Interviewer: The target is a nucleotidyltransferase family protein from Actinomycetota, possibly just one domain of it, and the binder is a nanobody.

Target sequence: MSDCRAVRLAALLRAGGARFEVVGGTARHLAGDPRVPRDLDVAVRPDDVEALAVALGGVGAVLDPARARRLRVLRVDTAYGPLDVFVGAA

Starting nanobody: QVQLVESGGGLVQAGGSLRLSCAASGFTISNHAMAWYRQAPGKEREWVAAINHDGKYTRYADSVKGRFTISRDNAKNTVYLQMNSLKPEDTAVYYCNVAIVPPDGSIEDYWGQGTQVTVSA

Folding the sequences together gives this model.
């Protein structure tokens, strides 16, 4: 597991079945930027929000898929750090 | 005592510009993604734009892409929406929003009072 907590959280969520695009600072870091991101930013399709919610359960966080789709932009706090979720158009 | 206060709305002719501000108090926006929404009379509130905590990732509704720009100034605890090339269909009350889901699954969902934007033909 990477020493960067944002990269670690992304890996845990993907192992839990979530489908998303890493964006923002973590995406730049994965592309070689040495600055360590503070938070994980993900873009997720509306159809993939349930899988994200299930994966979040595996890291001790709760996300209601209907609420996430309605709000479209929200922060989810997890034991592995904060997650900013950007829900796309259907 | 979390509060979001929108300002900068008004009446403008089509093709004009406005800049909206959302001043936050009771919390520090630097840790949060923020969004703008709008609601036209008789319609559901719709998402307009979003910005991540450090301002380097932004998203826009297709209807405003290329015309609107969301930005933030974390030192001033404020989010902005620059609206250019305004059209009558942009007429709405504009709201800013922050939403947080703590680990227990409860929701902290905050909205401002809104600011009216009216675009005349």

What does the site look like?

Designer: The target offers strands bearing Val73 through Asp77, Asp84 and Phe86, flanked by loops and a helix with Arg67 and Leu71. Numbering is sequential along each chain, with no antibody scheme. Every structure and outcome here is a model's prediction, plausible but unmeasured.

Interviewer: Each round modifies the best binder so far, the incumbent. First is Ala99→Pro in CDR3. The alanine rests against target Leu74 and forms a backbone hydrogen bond with Arg75. Does the variant bind less well?

Designer: Yes, less well in the prediction, and it has no reliable placement. Proline lacks a backbone NH, so it probably disrupts pairing with the target strand.

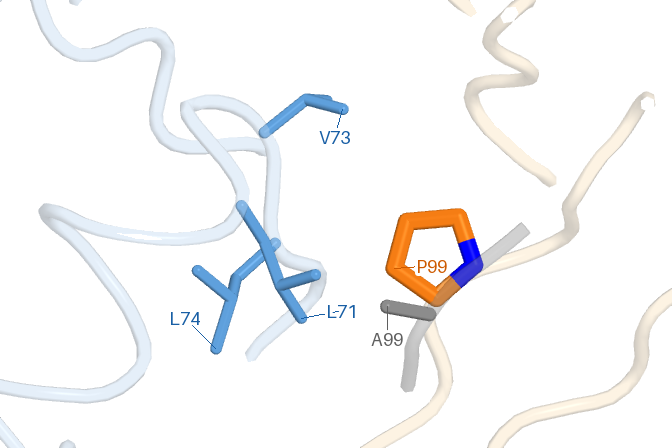
Ala99→Pro near target Leu71, Val73 and Leu74, with the old side chain gray, the new one orange and target residues blue. Throughout, dashed lines are the polar contacts of just the one model drawn; the text counts only contacts that most of the models share.

Interviewer: Where does Tyr57→Met/Ile100→Asp stand? Tyr57 in CDR2 lies against target Val23 and Phe86, while Ile100 grazes Arg75 and Asp77.

Designer: Far behind the incumbent, by prediction, with its position uncertain. Losing the ring or putting an acid near target Asp77 could each hurt.

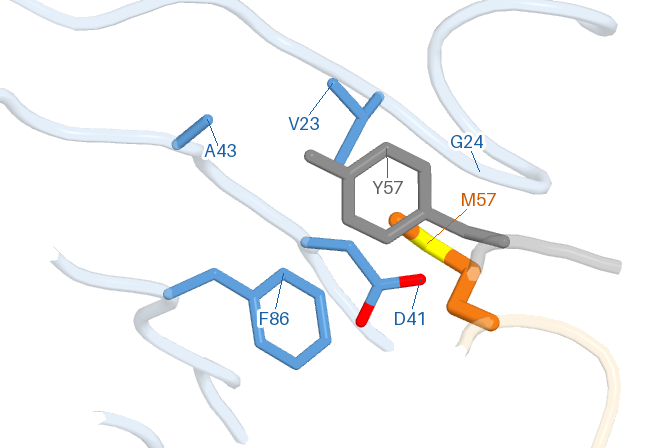
Tyr57→Met near target Val23 and Phe86.

Interviewer: Asn97 in CDR3 only brushes target Val73. Assess whether Asn97→Tyr damages binding.

Designer: It does; predicted binding suffers badly. No dependable pose emerges, but a large ring may simply not fit there.

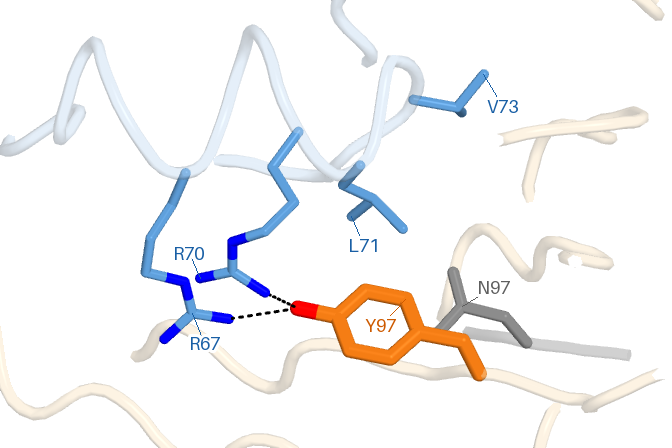
Asn97→Tyr near target Leu71 and Val73.

Interviewer: Is Tyr57→Ile/Gly105→Tyr an improvement? It replaces the ring against target Val23 and Phe86, and a CDR3 glycine skimming Val62.

Designer: No, a large predicted step backward, without a trustworthy pose. Isoleucine may cover the patch poorly, or the loop may resist the added bulk.

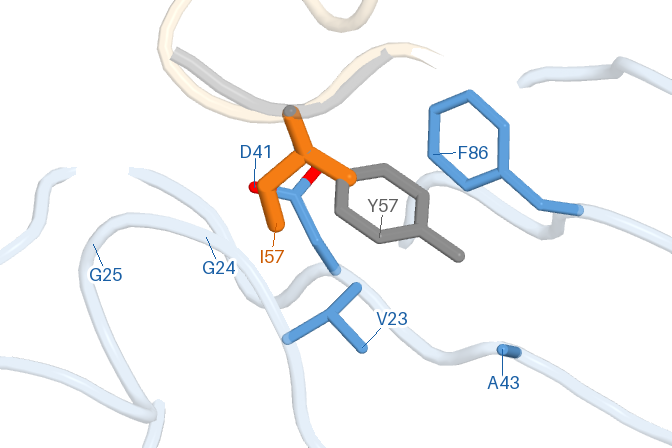
Tyr57→Ile, laid onto the earlier design's pose, near target Val23 and Phe86.

Interviewer: Consider Asn31→Leu/Asp54→Ser. The backbone of Asn31 in CDR1 hydrogen-bonds to target Arg75, and Asp54 in CDR2 just reaches Arg28. Worth it?

Designer: Probably not; binding is predicted to fall, and the placement is unclear. Less polarity and negative charge may suit these arginines poorly.

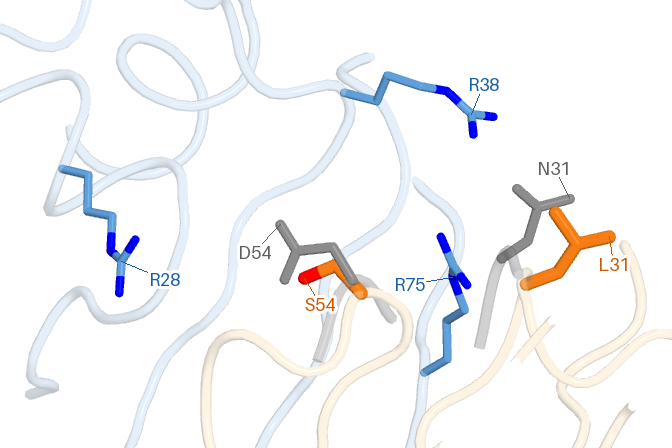
Asn31→Leu/Asp54→Ser near target Arg28, Arg38 and Arg75.

Interviewer: Is the interaction reinforced by Ile100→Asp/Ile107→Pro? Both are in CDR3, Ile100 grazing target Arg75 and Asp77, Ile107 leaning on Arg67.

Designer: No, the model expects it to be undermined and settles on no pose. Charge repulsion or a kinked loop could be responsible.

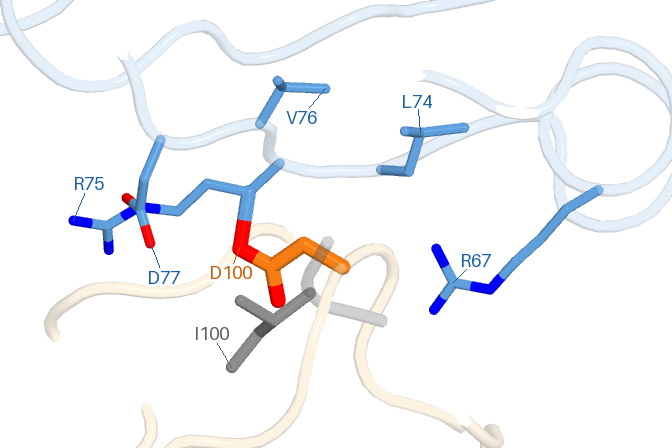
Ile100→Asp near target Arg75 and Asp77.

Interviewer: Next is Asn52→Thr/His53→Phe in CDR2. Asn52 hydrogen-bonds to target Asp41 and meets Phe86; His53 touches Asp39 and hydrogen-bonds to Asp84. Is binding weaker?

Designer: Yes, far weaker as predicted, with no credible pose. Together the swaps probably deprive the target's aspartates of well-placed hydrogen-bond donors.

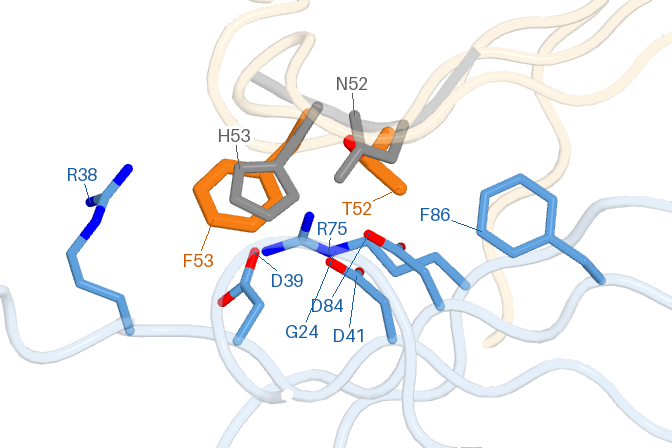
Asn52→Thr/His53→Phe near target Asp39, Asp41 and Asp84.

Interviewer: Where does Tyr57→Gly stand, removing the side chain that meets target Val23 and Phe86?

Designer: Far behind in the model, and not reliably placed. This swap comes alone, suggesting that the ring's cover of that hydrophobic patch matters.

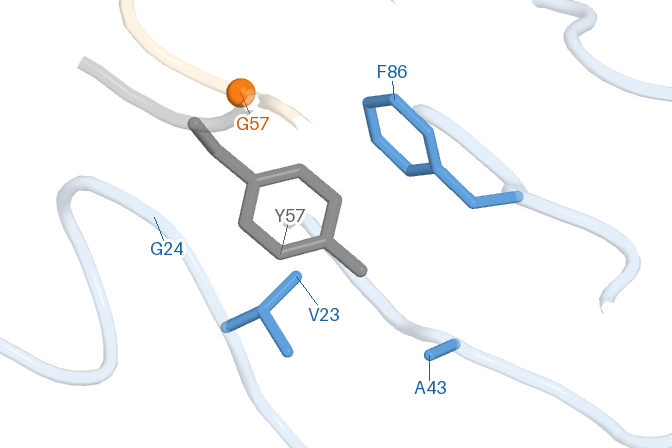
Tyr57→Gly near target Val23 and Phe86.

Interviewer: Does Gly105→Asp/Ile107→Leu do damage? The glycine skims target Val62, and the isoleucine leans on Arg67.

Designer: It doesn't; predicted binding is about stable, and the incumbent stays. Asp105 rests on target Val62 and Leu107 keeps the Arg67 contact, though binder His53 loses its bond to Asp84. This stretch seems to tolerate modest changes.

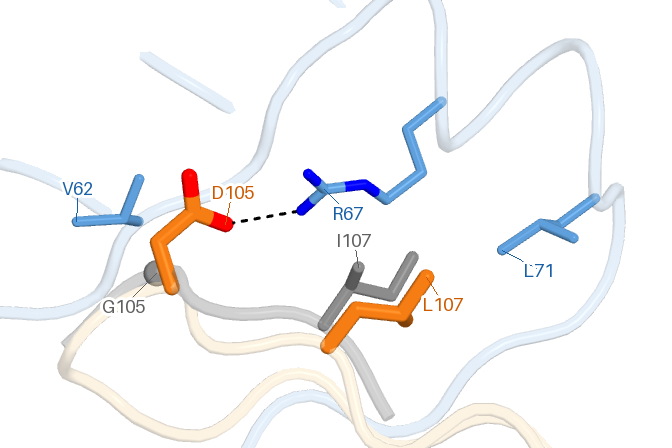
Gly105→Asp/Ile107→Leu near target Val62, Arg67 and Leu71.

Interviewer: Ala33 in CDR1 sits against target Asp84 and Phe86. Is Ala33→Pro an improvement?

Designer: Yes, a large predicted improvement, and it becomes the incumbent. Proline keeps those contacts and adds target Val73 and Arg75, probably filling space while stiffening the loop. Binder Asp109 gains a salt bridge to Arg67 and contact with Leu71, while CDR2 loses some contacts, including the His53 bond to target Asp84.

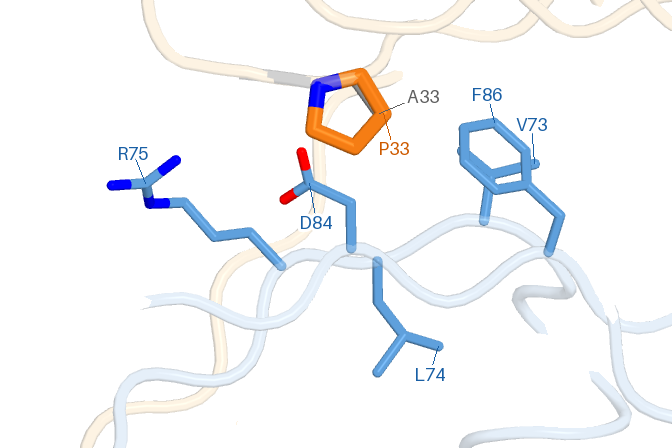
Ala33→Pro near target Val73, Arg75, Asp84 and Phe86.

Interviewer: Now Asn31→Ser/Val101→Pro. Asn31 hydrogen-bonds to target Arg38 and Arg75. Val101 in CDR3 touches Leu63 and Val76, and pairs its backbone with Arg75 and Asp77. Worth it?

Designer: Probably not; a drop in binding is predicted. Ser31 keeps only the Arg75 bond. Pro101 hardly reaches the target, and binder Ala99 loses its backbone bond too. Broken strand pairing is a likely cause, though the serine may contribute.

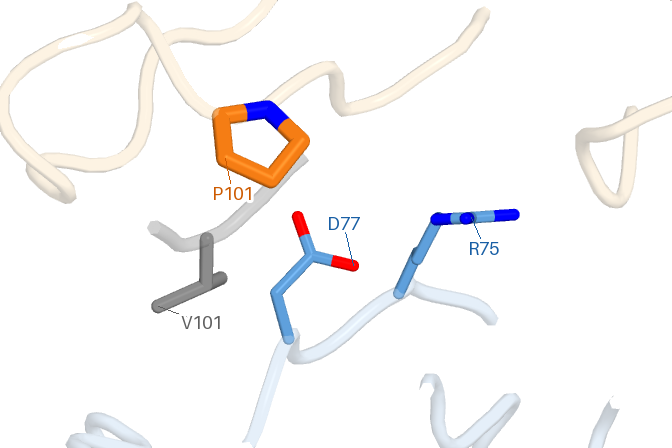
Val101→Pro near target Arg75 and Asp77, with the old binder laid onto the new pose.

Interviewer: Ile107 now touches target Arg67 and Leu71. Does Ile107→Leu reinforce the interaction?

Designer: No, it is predicted to stay much as is, so the incumbent holds. Leucine makes the same contacts. Binder Gly105 gains a backbone bond to target Arg67 while binder Asp109 loses its salt bridge and Leu71 contact, perhaps an even trade.

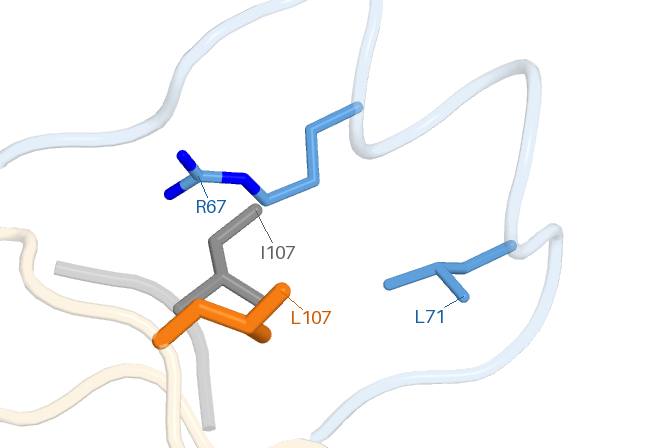
Ile107→Leu near target Arg67 and Leu71.

Interviewer: Does His32→Tyr/Ile107→Leu bind less well? His32 in CDR1 lies along target Arg75, and Ile107 against Arg67 and Leu71.

Designer: No, it is predicted to bind better, and both swaps carry forward. Both positions keep their partners, and binder Asp109 again lets go. Binder Ala50 gains target Val73, and Ile100 closes on Arg75. Since leucine alone is neutral, tyrosine probably earns the credit, perhaps by offering the arginine a broader aromatic face.

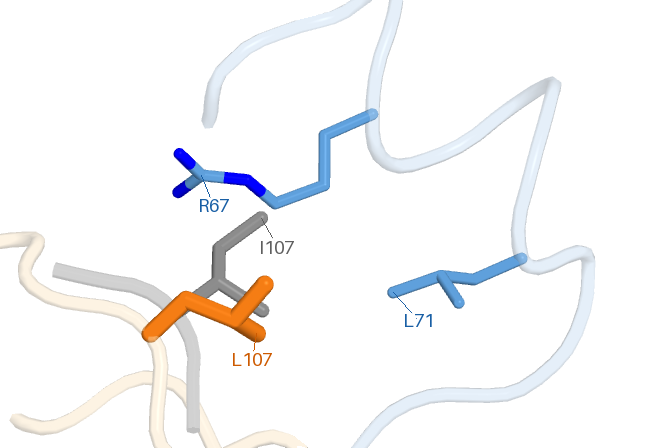
Ile107→Leu, from the paired swap, near target Arg67 and Leu71.

Interviewer: Where does Tyr57→Asp stand? The tyrosine still covers target Val23 and Phe86.

Designer: Behind the incumbent, the model says. Aspartate hydrogen-bonds to the backbone of target Gly24, and binder Arg59 meets Phe86, but these apparently cannot replace the ring's hydrophobic contact.

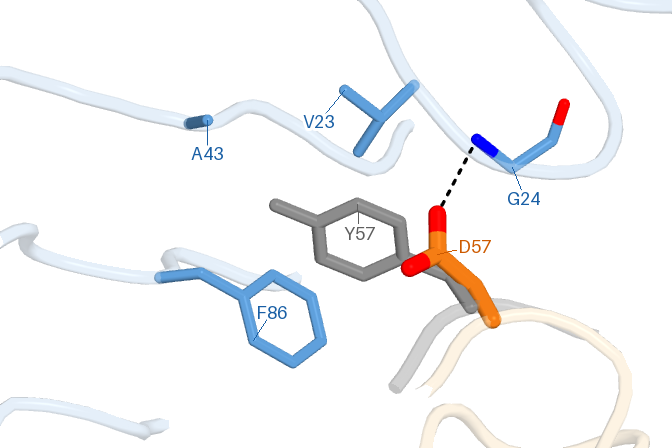
Tyr57→Asp near target Val23, Gly24 and Phe86.

Interviewer: Assess whether Tyr57→Met/Leu107→Tyr does damage. It changes the residue on target Val23 and Phe86, and the one on Arg67 and Leu71.

Designer: It does; computed binding suffers. Methionine keeps both partners, while Tyr107 stays on target Arg67 but leaves Leu71 for Asp64, bonding to its backbone. Either a flexible chain replacing the ring or the lost leucine contact could explain it.

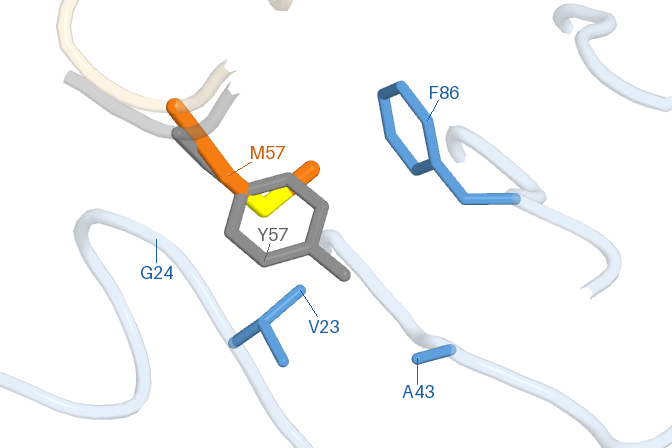
Tyr57→Met near target Val23 and Phe86.

Interviewer: Is Tyr57→Val/Leu107→Ile, at those same two contacts, an improvement?

Designer: No, a predicted step backward. Val57 reaches only target Val23, Ile107 only Arg67, and binder Pro33 loses Phe86. Valine is the likelier cause, being short, whereas isoleucine and leucine look interchangeable earlier.

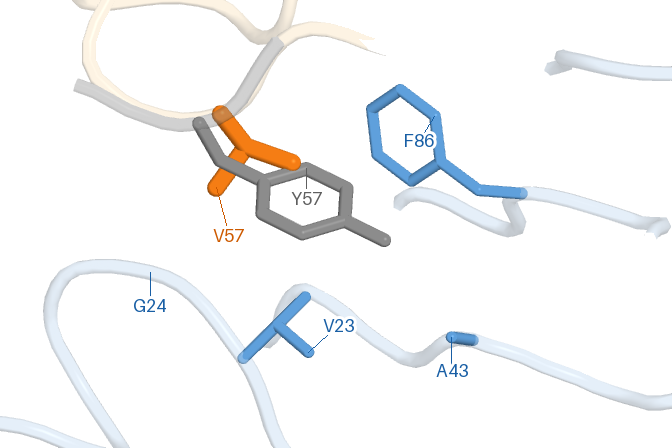
Tyr57→Val near target Val23 and Phe86.

Interviewer: What about Ala35→Trp/Val101→Ala? Ala35 in CDR1 touches target Val73; Val101 meets Val76 and pairs with the strand's backbone. Worth it?

Designer: Probably not; predicted binding falls sharply, leaving no convincing pose. Tryptophan may crowd target Val73, and alanine offers Val76 less surface.

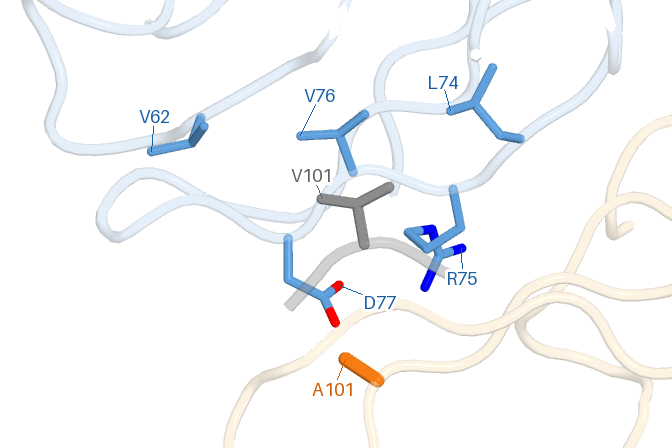
Val101→Ala, laid onto the earlier design's pose, near target Arg75, Val76 and Asp77.

Interviewer: Does Ile51→Phe/Pro103→Val reinforce the interaction? Ile51 in CDR2 grazes target Phe86, and Pro103 in CDR3 rests on Asp77.

Designer: Yes, the prediction has it reinforced, making this the incumbent. Phe51 remains marginal, while Val103 adds target Thr78. Binder Tyr37 gains contact with Leu71, Trp47 with Val73, and His53 bonds to Asp41, though binder Pro33 and Ala50 lose some hydrophobic contacts. The interface seems to reseat, and neither swap can be credited alone.

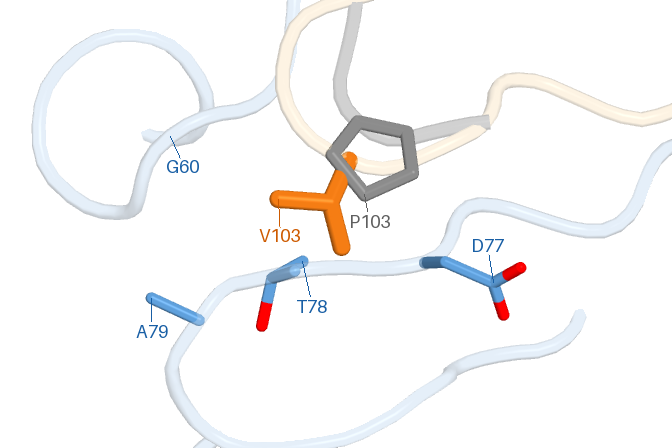
Pro103→Val near target Asp77 and Thr78.

Interviewer: Does His53→Phe/Val103→Ala bind less well? His53 touches target Asp39 and hydrogen-bonds to Asp41 and Asp84; Val103 meets Asp77 and Thr78.

Designer: Yes, less well by prediction. Phe53 contacts those aspartates and Arg38, but keeps only a backbone bond to Asp84. Ala103 scarcely reaches target Asp77, and binder Asp104 loses its backbone bond to Gly60. Losses at either position could be responsible.

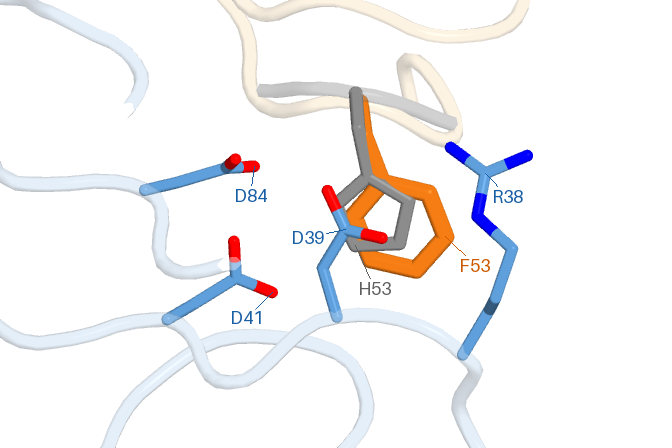
His53→Phe near target Arg38, Asp39, Asp41 and Asp84.

Interviewer: Which design comes out best overall?

Designer: The one carrying His32→Tyr/Ala33→Pro/Ile51→Phe/Pro103→Val/Ile107→Leu. It is predicted to bind far better than the start, with a confidently modelled interface.

Final sequence: QVQLVESGGGLVQAGGSLRLSCAASGFTISNYPMAWYRQAPGKEREWVAAFNHDGKYTRYADSVKGRFTISRDNAKNTVYLQMNSLKPEDTAVYYCNVAIVPVDGSLEDYWGQGTQVTVSA

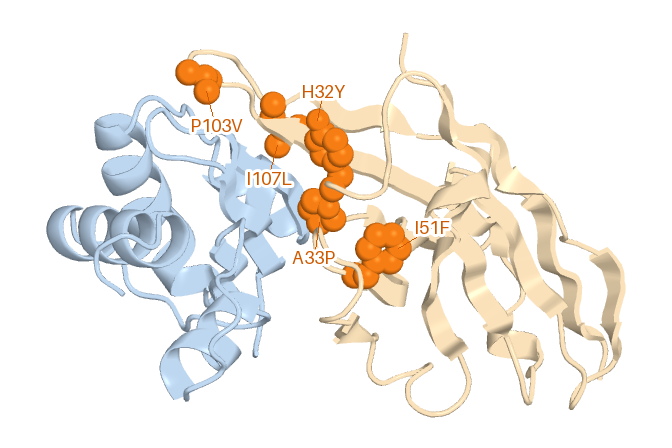
The final complex, target pale blue and binder pale orange, with side chains that differ from the start as orange spheres.

Interviewer: So what does this target want from a binder?

Designer: The predictions favor a CDR3 that pairs with the target's Arg75 to Asp77 strand through binder Ala99 and Val101. They favor proline at binder position 33, tyrosine at 32 against target Arg75, and tyrosine at 57 over target Val23 and Phe86. Binder position 107 takes leucine or isoleucine beside the target helix, where framework Tyr37 also meets Leu71.

Less certainly, since these come from paired swaps, they favor keeping the donors Asn52 and His53 facing the target's aspartates, and Phe51 together with Val103. They argue against proline at binder position 99, tyrosine at 97 and shrinking Tyr57, and more tentatively against proline at 101, an acid at 100 and bulk at 35.